A binder for this site on the ANTAR domain-containing protein from Streptomyces faces a mixed chemical problem: it must cover exposed leucines and a phenylalanine while accommodating the charged and polar groups around them. All structures and outcomes here are computed predictions, and none has been checked by experiment.

Target sequence: MSAELERLRAENRQLHEAVTSHAVVDQAIGVLVALGRISPTDGFAVLRQVSQHTNIKLSALAECILQHGRGADLPGPVQTELLTALKERFVPTGLFDKSGDAAAWIR

Starting binder, 93 residues: MSESLLESFRAWHWIMRLAIKQGLKSKNPRESLEETIRENDAVTAAYIRLIRRSKDLSEEEKEEAIAKIKAMNRSIRELAEELMEEAEEEEEQ

Predicted complex (target, then binder):
Amino acid sequence: MSAELERLRAENRQLHEAVTSHAVVDQAIGVLVALGRISPTDGFAVLRQVSQHTNIKLSALAECILQHGRGADLPGPVQTELLTALKERFVPTGLFDKSGDAAAWIR
Amino acid sequence: MSESLLESFRAWHWIMRLAIKQGLKSKNPRESLEETIRENDAVTAAYIRLIRRSKDLSEEEKEEAIAKIKAMNRSIRELAEELMEEAEEEEEQ
């Protein structure tokens, strides 16, 4: 009974930590959706890609994204990989003529 | 529709701000920032063209959206120049 109670308490702490970590990741996805105008599915894919390329845990990366949404600068490695991941997914503008009348619009 | 196009360009604007900060740390910062400005100019021109061709916007709405997009493009150019100038001053010290 004492050993079973200890096991259940440890499991409860792990479940609570998982829920908290998922909440932070979901919040970071929301920041990416708002700033990057991407789907929630793409937002998670961006986070996963950046996490894999930087070797930063997903929840820690999510905290960086949340702080960035509040105005903080991103760590250099995160910024580099985030830029890459976002540009890869900004395909709609790549379908338009990039050689448009840039000089004409300045007037 | 104008909100969708403008919001899409706001996402591009955020991407360009990230690109400027990355370019300042590259091996050739000036070349990198000039390339970012050219890319932003091309995308800006494409969005302006798309807005001008819209059948869902009044002429007043088109003018307003284009003005906002042009302001965002100018701010990217100004940011790039400001940060490059600051980086060059720090290098001299």

The binder's first helix makes most of the starting contacts, and its second supplies a salt bridge. Every change is made to the binder, and each step is compared with the best design so far.

Is the Ser8 to Val variant a weaker or stronger partner for the target?

Prediction: Weaker, it appears. In the first helix, Ser8 only grazes the target's Phe90, whereas valine rests against it. Contacts also form elsewhere, so the interface offers no clear explanation. Serine stays.

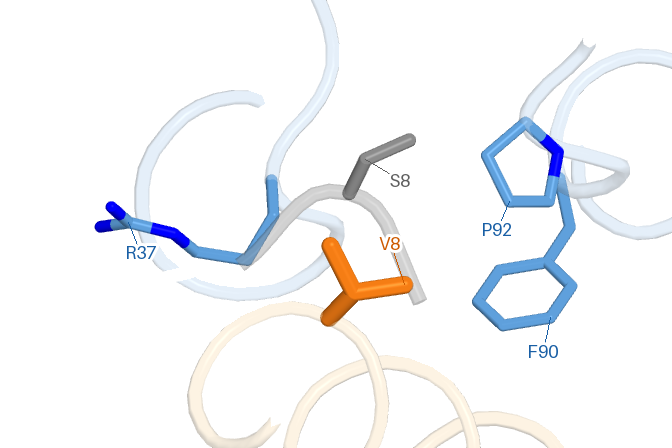
Ser8 to Val, with the old side chain gray, the new one orange, and target Arg37, Phe90 and Pro92 blue. Here and below, any dashes link polar atoms that lie close in one sampled model; a bond that most other predictions lack is treated as absent in the text.

With Glu39 to Gln and Ala42 to Leu, is binding tightened or loosened?

Prediction: Greatly loosened, by the look of it, with no reliable placement on the target. In the second helix, Glu39 forms a salt bridge with target Lys87, while Ala42 has no lasting contact. Losing the charge is a plausible cause, though neither change is isolated.

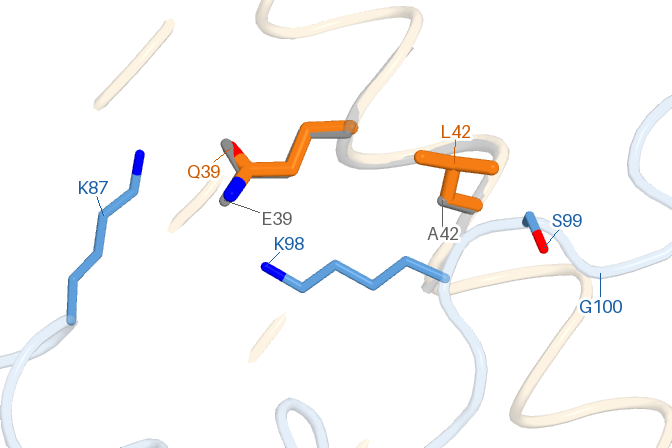
Glu39 to Gln and Ala42 to Leu, overlaid on the earlier pose near target Lys87 and Lys98.

Imagine a binder that differs only by Trp14 to Tyr. How would its affinity compare?

Prediction: Higher, and the change is kept. In the first helix, Trp14 lies against target Leu35, Gly36, His68, Leu82 and Leu86. Tyrosine gives up packing on His68 and Leu82 but, like tryptophan, hydrogen-bonds to His68. Binder Arg10 now meets target Arg37, and binder Trp12 meets target Lys87, so the smaller ring may let the helix settle better.

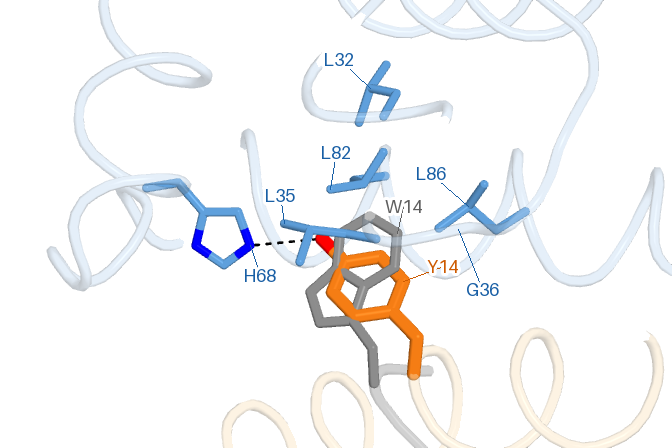
Trp14 to Tyr among target Leu35, Gly36, His68, Leu82 and Leu86.

Is the interaction likely to be reinforced by Met1 to Phe and Tyr14 to Ala?

Prediction: No, likely badly undermined, leaving the binder's position uncertain. Met1 sits at the chain's tip with no steady partner. Alanine removes both the ring and the hydrogen bond of Tyr14, probably the greater loss.

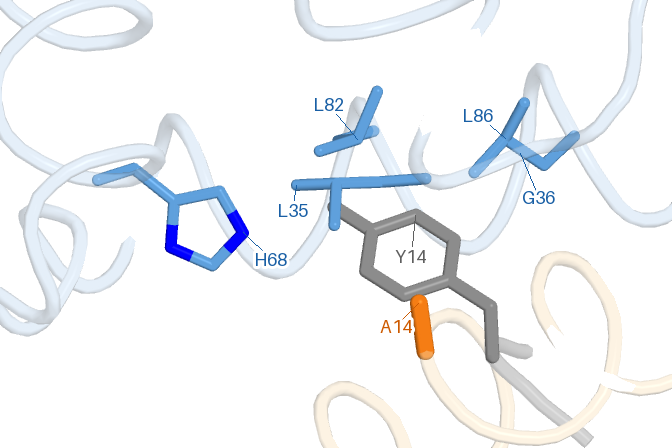
Tyr14 to Ala, overlaid on the earlier pose near target Leu35, His68 and Leu86.

Do Ser8 to Met and Leu50 to Trp make a weaker or stronger partner?

Prediction: Much weaker, it appears. Ser8 by now hydrogen-bonds to the backbone of target Thr93, while methionine merely brushes target Phe90. In the second helix, Leu50 touches target Gly94, Leu95 and Trp105, and tryptophan holds none of these. The binder shifts, and either loss could contribute.

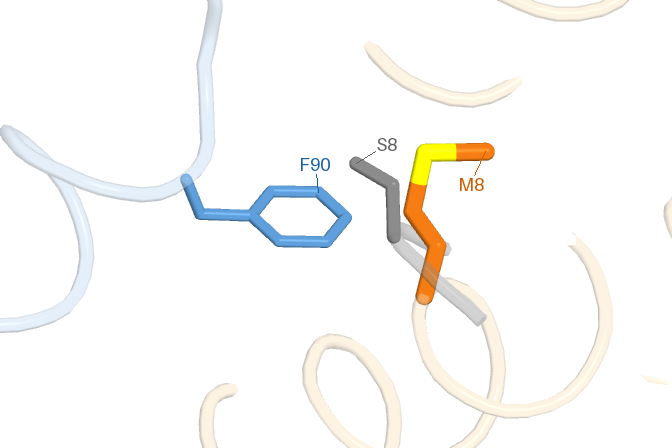
Ser8 to Met near target Phe90, with the old binder overlaid on the new pose.

With Glu39 to Leu and Leu50 to Phe, is binding tightened or loosened?

Prediction: Sharply loosened, it seems, and no dependable complex emerges. Leucine cannot form the salt bridge to target Lys87, and phenylalanine may fit poorly where Leu50 meets the target. Their effects cannot be separated.

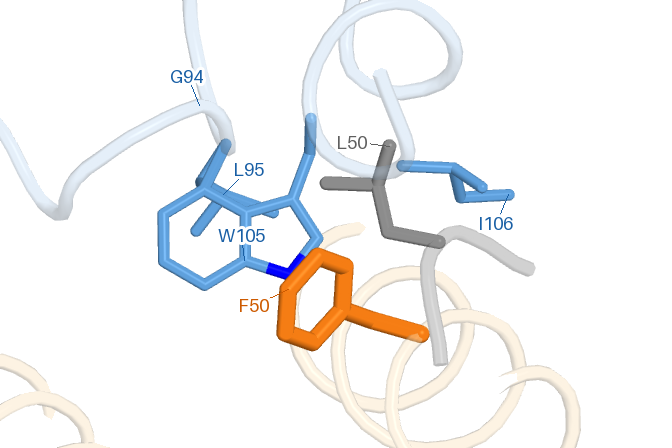
Leu50 to Phe beside target Gly94, Leu95, Trp105 and Ile106.

Suppose the only differences are Ala11 to Lys and Tyr14 to Ala. How would affinity compare?

Prediction: Far lower, with no settled binding geometry. Ala11, in the first helix, sits against target Arg37 and Phe90, so lysine would bring bulk and positive charge beside an arginine. Losing the tyrosine could also account for the result.

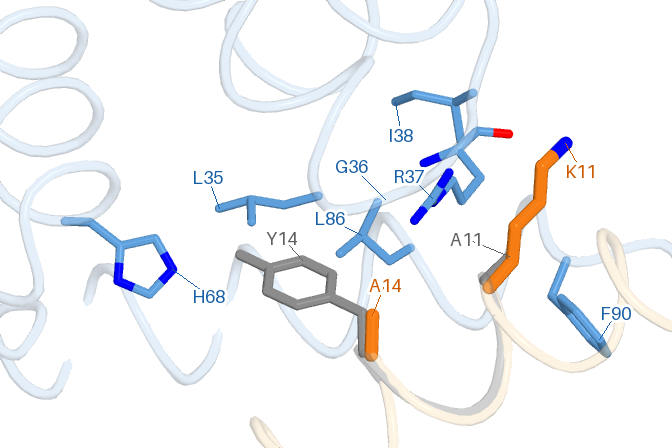
Ala11 to Lys and Tyr14 to Ala, overlaid on the earlier pose near target Arg37, His68 and Phe90.

Are Arg10 to Trp and Leu18 to Phe likely to reinforce the interaction?

Prediction: No, they likely undermine it severely, and the docking becomes doubtful. Both lie in the first helix. Replacing Arg10 removes a like charge beside target Arg37 but may disturb their packing. Leu18 nestles against target Leu82 and Leu83, where a rigid ring might be too large.

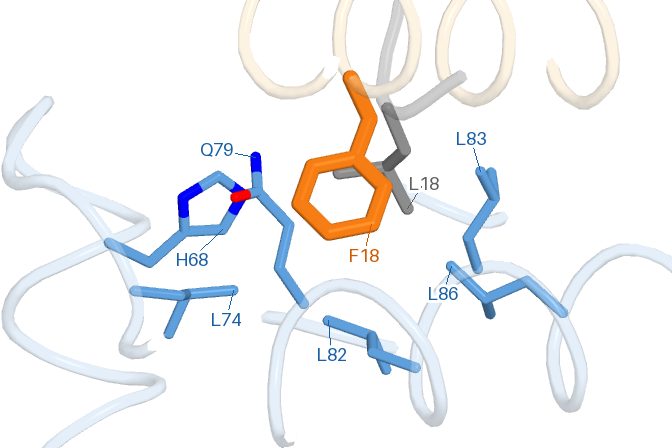
Leu18 to Phe near target Gln79, Leu82, Leu83 and Leu86.

Is the variant with Ala11 to Asp and Trp12 to Leu a weaker or stronger partner?

Prediction: Far weaker, it appears, without a trustworthy bound arrangement. Aspartate could attract target Arg37, but may lack room where alanine fits. Leucine offers less surface than Trp12 for covering target Lys87 and Phe90.

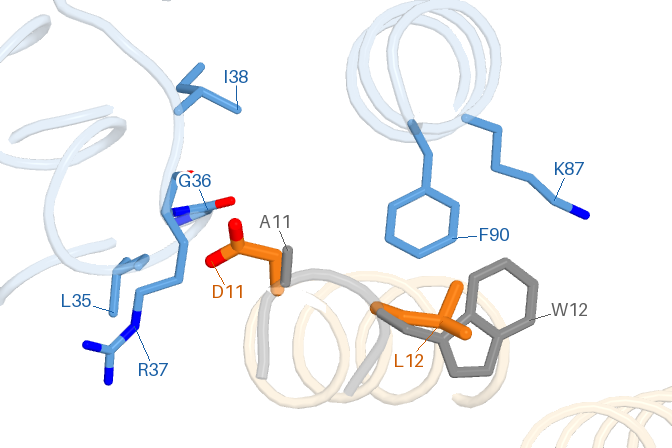
Ala11 to Asp and Trp12 to Leu, overlaid on the earlier pose near target Arg37, Lys87 and Phe90.

With Trp12 to Met and Ile15 to Thr, is binding tightened or loosened?

Prediction: Much loosened, by the look of it, and the binder finds no clear seat. Both original residues touch target Lys87 and Phe90, and Ile15 also reaches target Leu86. A flexible chain and a small polar one probably cover this largely oily patch poorly.

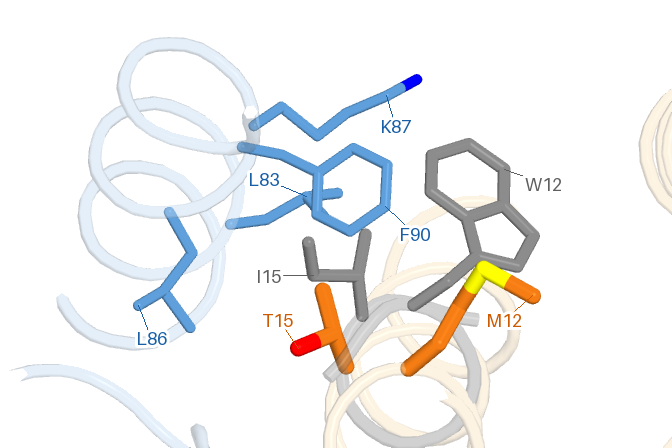
Trp12 to Met and Ile15 to Thr, overlaid on the earlier pose near target Leu86, Lys87 and Phe90.

Imagine changing only Asp56 to Glu. How would affinity compare?

Prediction: Roughly unchanged. Neither acid makes lasting contact with the target from this loop, and the charge is the same. Aspartate stays.

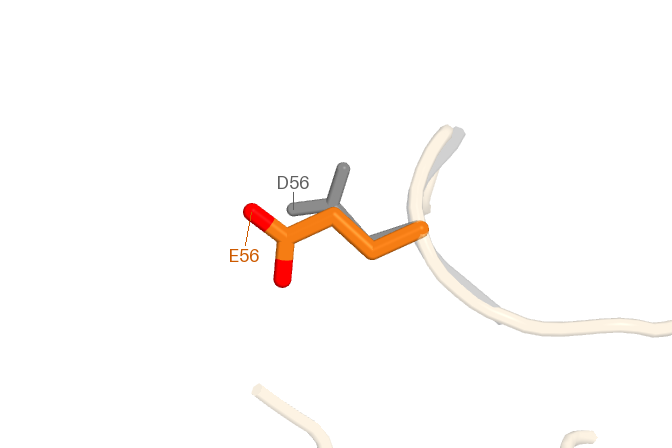
Asp56 to Glu, with the old binder overlaid on the new pose and no target residue close enough to draw.

Is the interaction likely to be reinforced by Tyr14 to Ile and Ile15 to Gln?

Prediction: No, likely heavily undermined, with no convincing fit. Isoleucine cannot supply the hydrogen bond to target His68, and glutamine would put a polar amide against target Leu86 and Phe90. Either may be responsible.

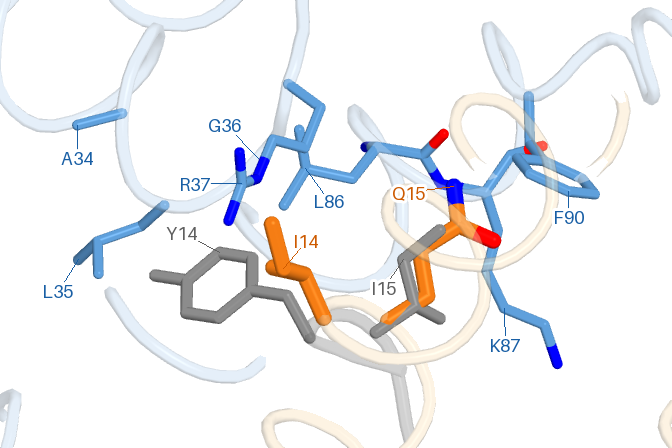
Tyr14 to Ile and Ile15 to Gln, overlaid on the earlier pose near target Leu35, Leu86 and Phe90.

Is the Ile15 to Lys variant a weaker or stronger partner?

Prediction: Much weaker, it appears. This change alone leaves the binding mode unresolved. Isoleucine lies on target Leu86, Lys87 and Phe90, so lysine presumably trades hydrophobic packing for a partly buried positive charge next to another.

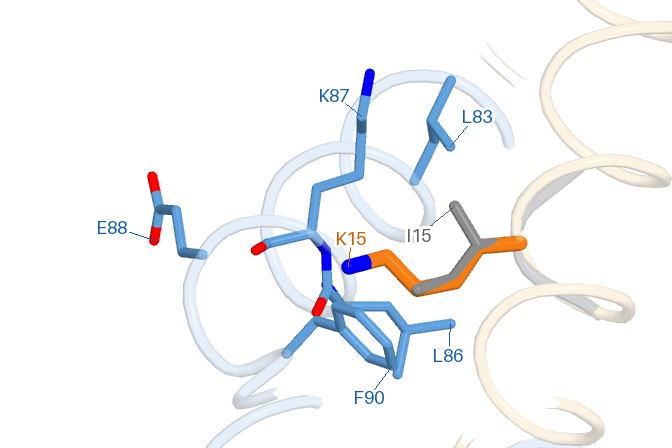
Ile15 to Lys, overlaid on the earlier pose near target Leu86, Lys87 and Phe90.

With Tyr14 to Pro and Glu39 to Gln, is binding tightened or loosened?

Prediction: Greatly loosened, it seems, and the binder cannot be placed with confidence. The changes remove the partners of target His68 and Lys87, and proline may also distort the first helix.

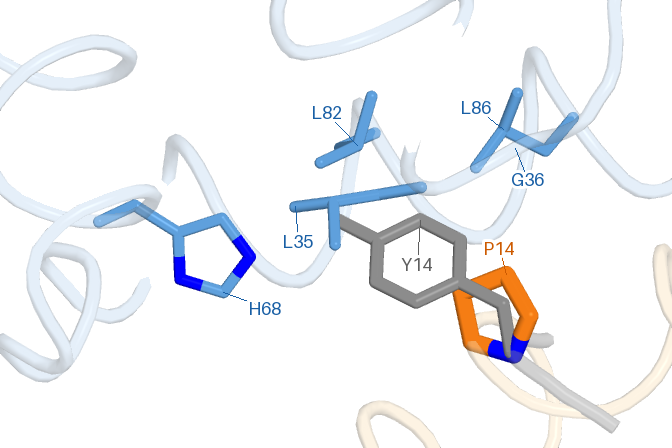
Tyr14 to Pro, overlaid on the earlier pose near target Leu35, His68 and Leu86.

Picture a version differing only by Gln22 to Glu and Val43 to Lys. How would its affinity compare?

Prediction: Far higher, and both changes are kept. Late in the first helix, Gln22 simply touches target Thr80. Glutamate keeps that contact, hydrogen-bonds to target Gln79 and Thr80, and reaches target Leu83. Binder Lys25 also gains hydrogen bonds to target Thr80 and the Gly76 backbone. This network plausibly helps. Position 43, in the second helix, has no steady target contact before or after, but an indirect contribution remains possible.

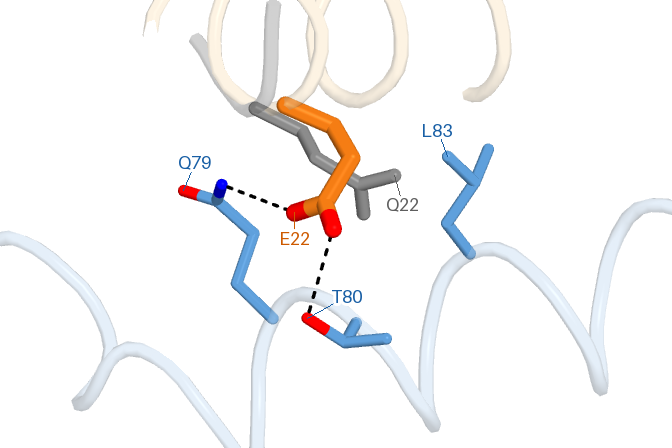
Gln22 to Glu beside target Gln79, Thr80 and Leu83.

Is the interaction likely to be reinforced by Ser8 to Glu and Ala11 to Gly?

Prediction: Yes, likely reinforced, and both are kept. Glutamate retains serine's hydrogen bond to the backbone of target Thr93, adds one to its side chain, and packs against it. Glycine gives up alanine's packing on target Arg37 and Phe90, only skimming target Leu35, Gly36 and Arg37, while binder Tyr14 loses its contact with Gly36. The gains at Thr93 may outweigh these losses, though neither change is tested alone.

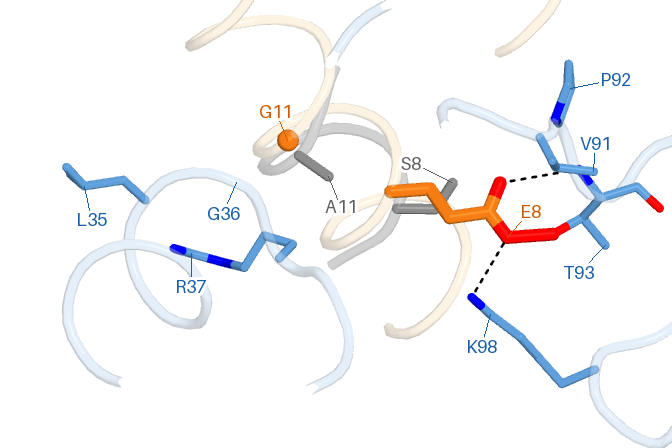
Ser8 to Glu and Ala11 to Gly near target Leu35, Gly36, Arg37 and Thr93.

The best design overall carries Ser8 to Glu, Ala11 to Gly, Trp14 to Tyr, Gln22 to Glu and Val43 to Lys, and is predicted to bind far better than the start.

Final sequence: MSESLLEEFRGWHYIMRLAIKEGLKSKNPRESLEETIRENDAKTAAYIRLIRRSKDLSEEEKEEAIAKIKAMNRSIRELAEELMEEAEEEEEQ

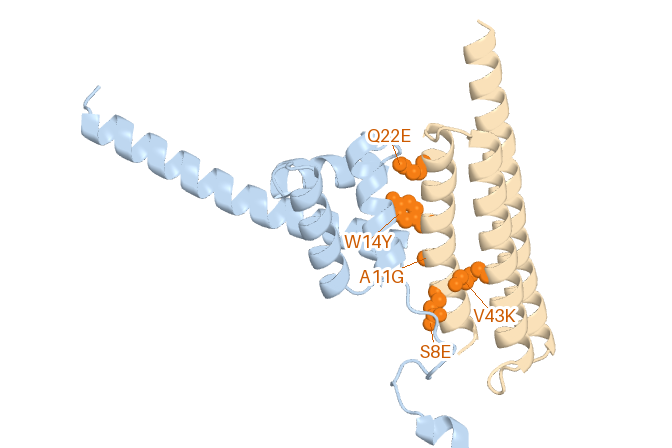
The final complex, with the target pale blue, the binder pale orange, and side chains that differ from the start as orange spheres.

The predictions favor a binder helix with a hydrophobic middle and polar ends. In the middle, binder Tyr14 covers target Leu35 and Leu86 and hydrogen-bonds to target His68. The binder's aromatic Trp12 and aliphatic Ile15 cover target Phe90, while its Leu18 and Ala19 meet the patch formed by target Leu82 and Leu83. Around this core, glutamates are favored: binder Glu7 and Glu39 pair with target Arg37 and Lys87, binder Glu8 bonds to target Thr93, and binder Glu22 and Lys25 engage the region around target Thr80. Position 11 seems best kept small.

The clearest thing to avoid is lysine at binder position 15, followed by valine at 8. Paired changes also argue, less directly, against losing the ring at 12 or 14, making 15 polar, neutralizing 39, charging 11, or placing aromatic bulk at 18 or 50.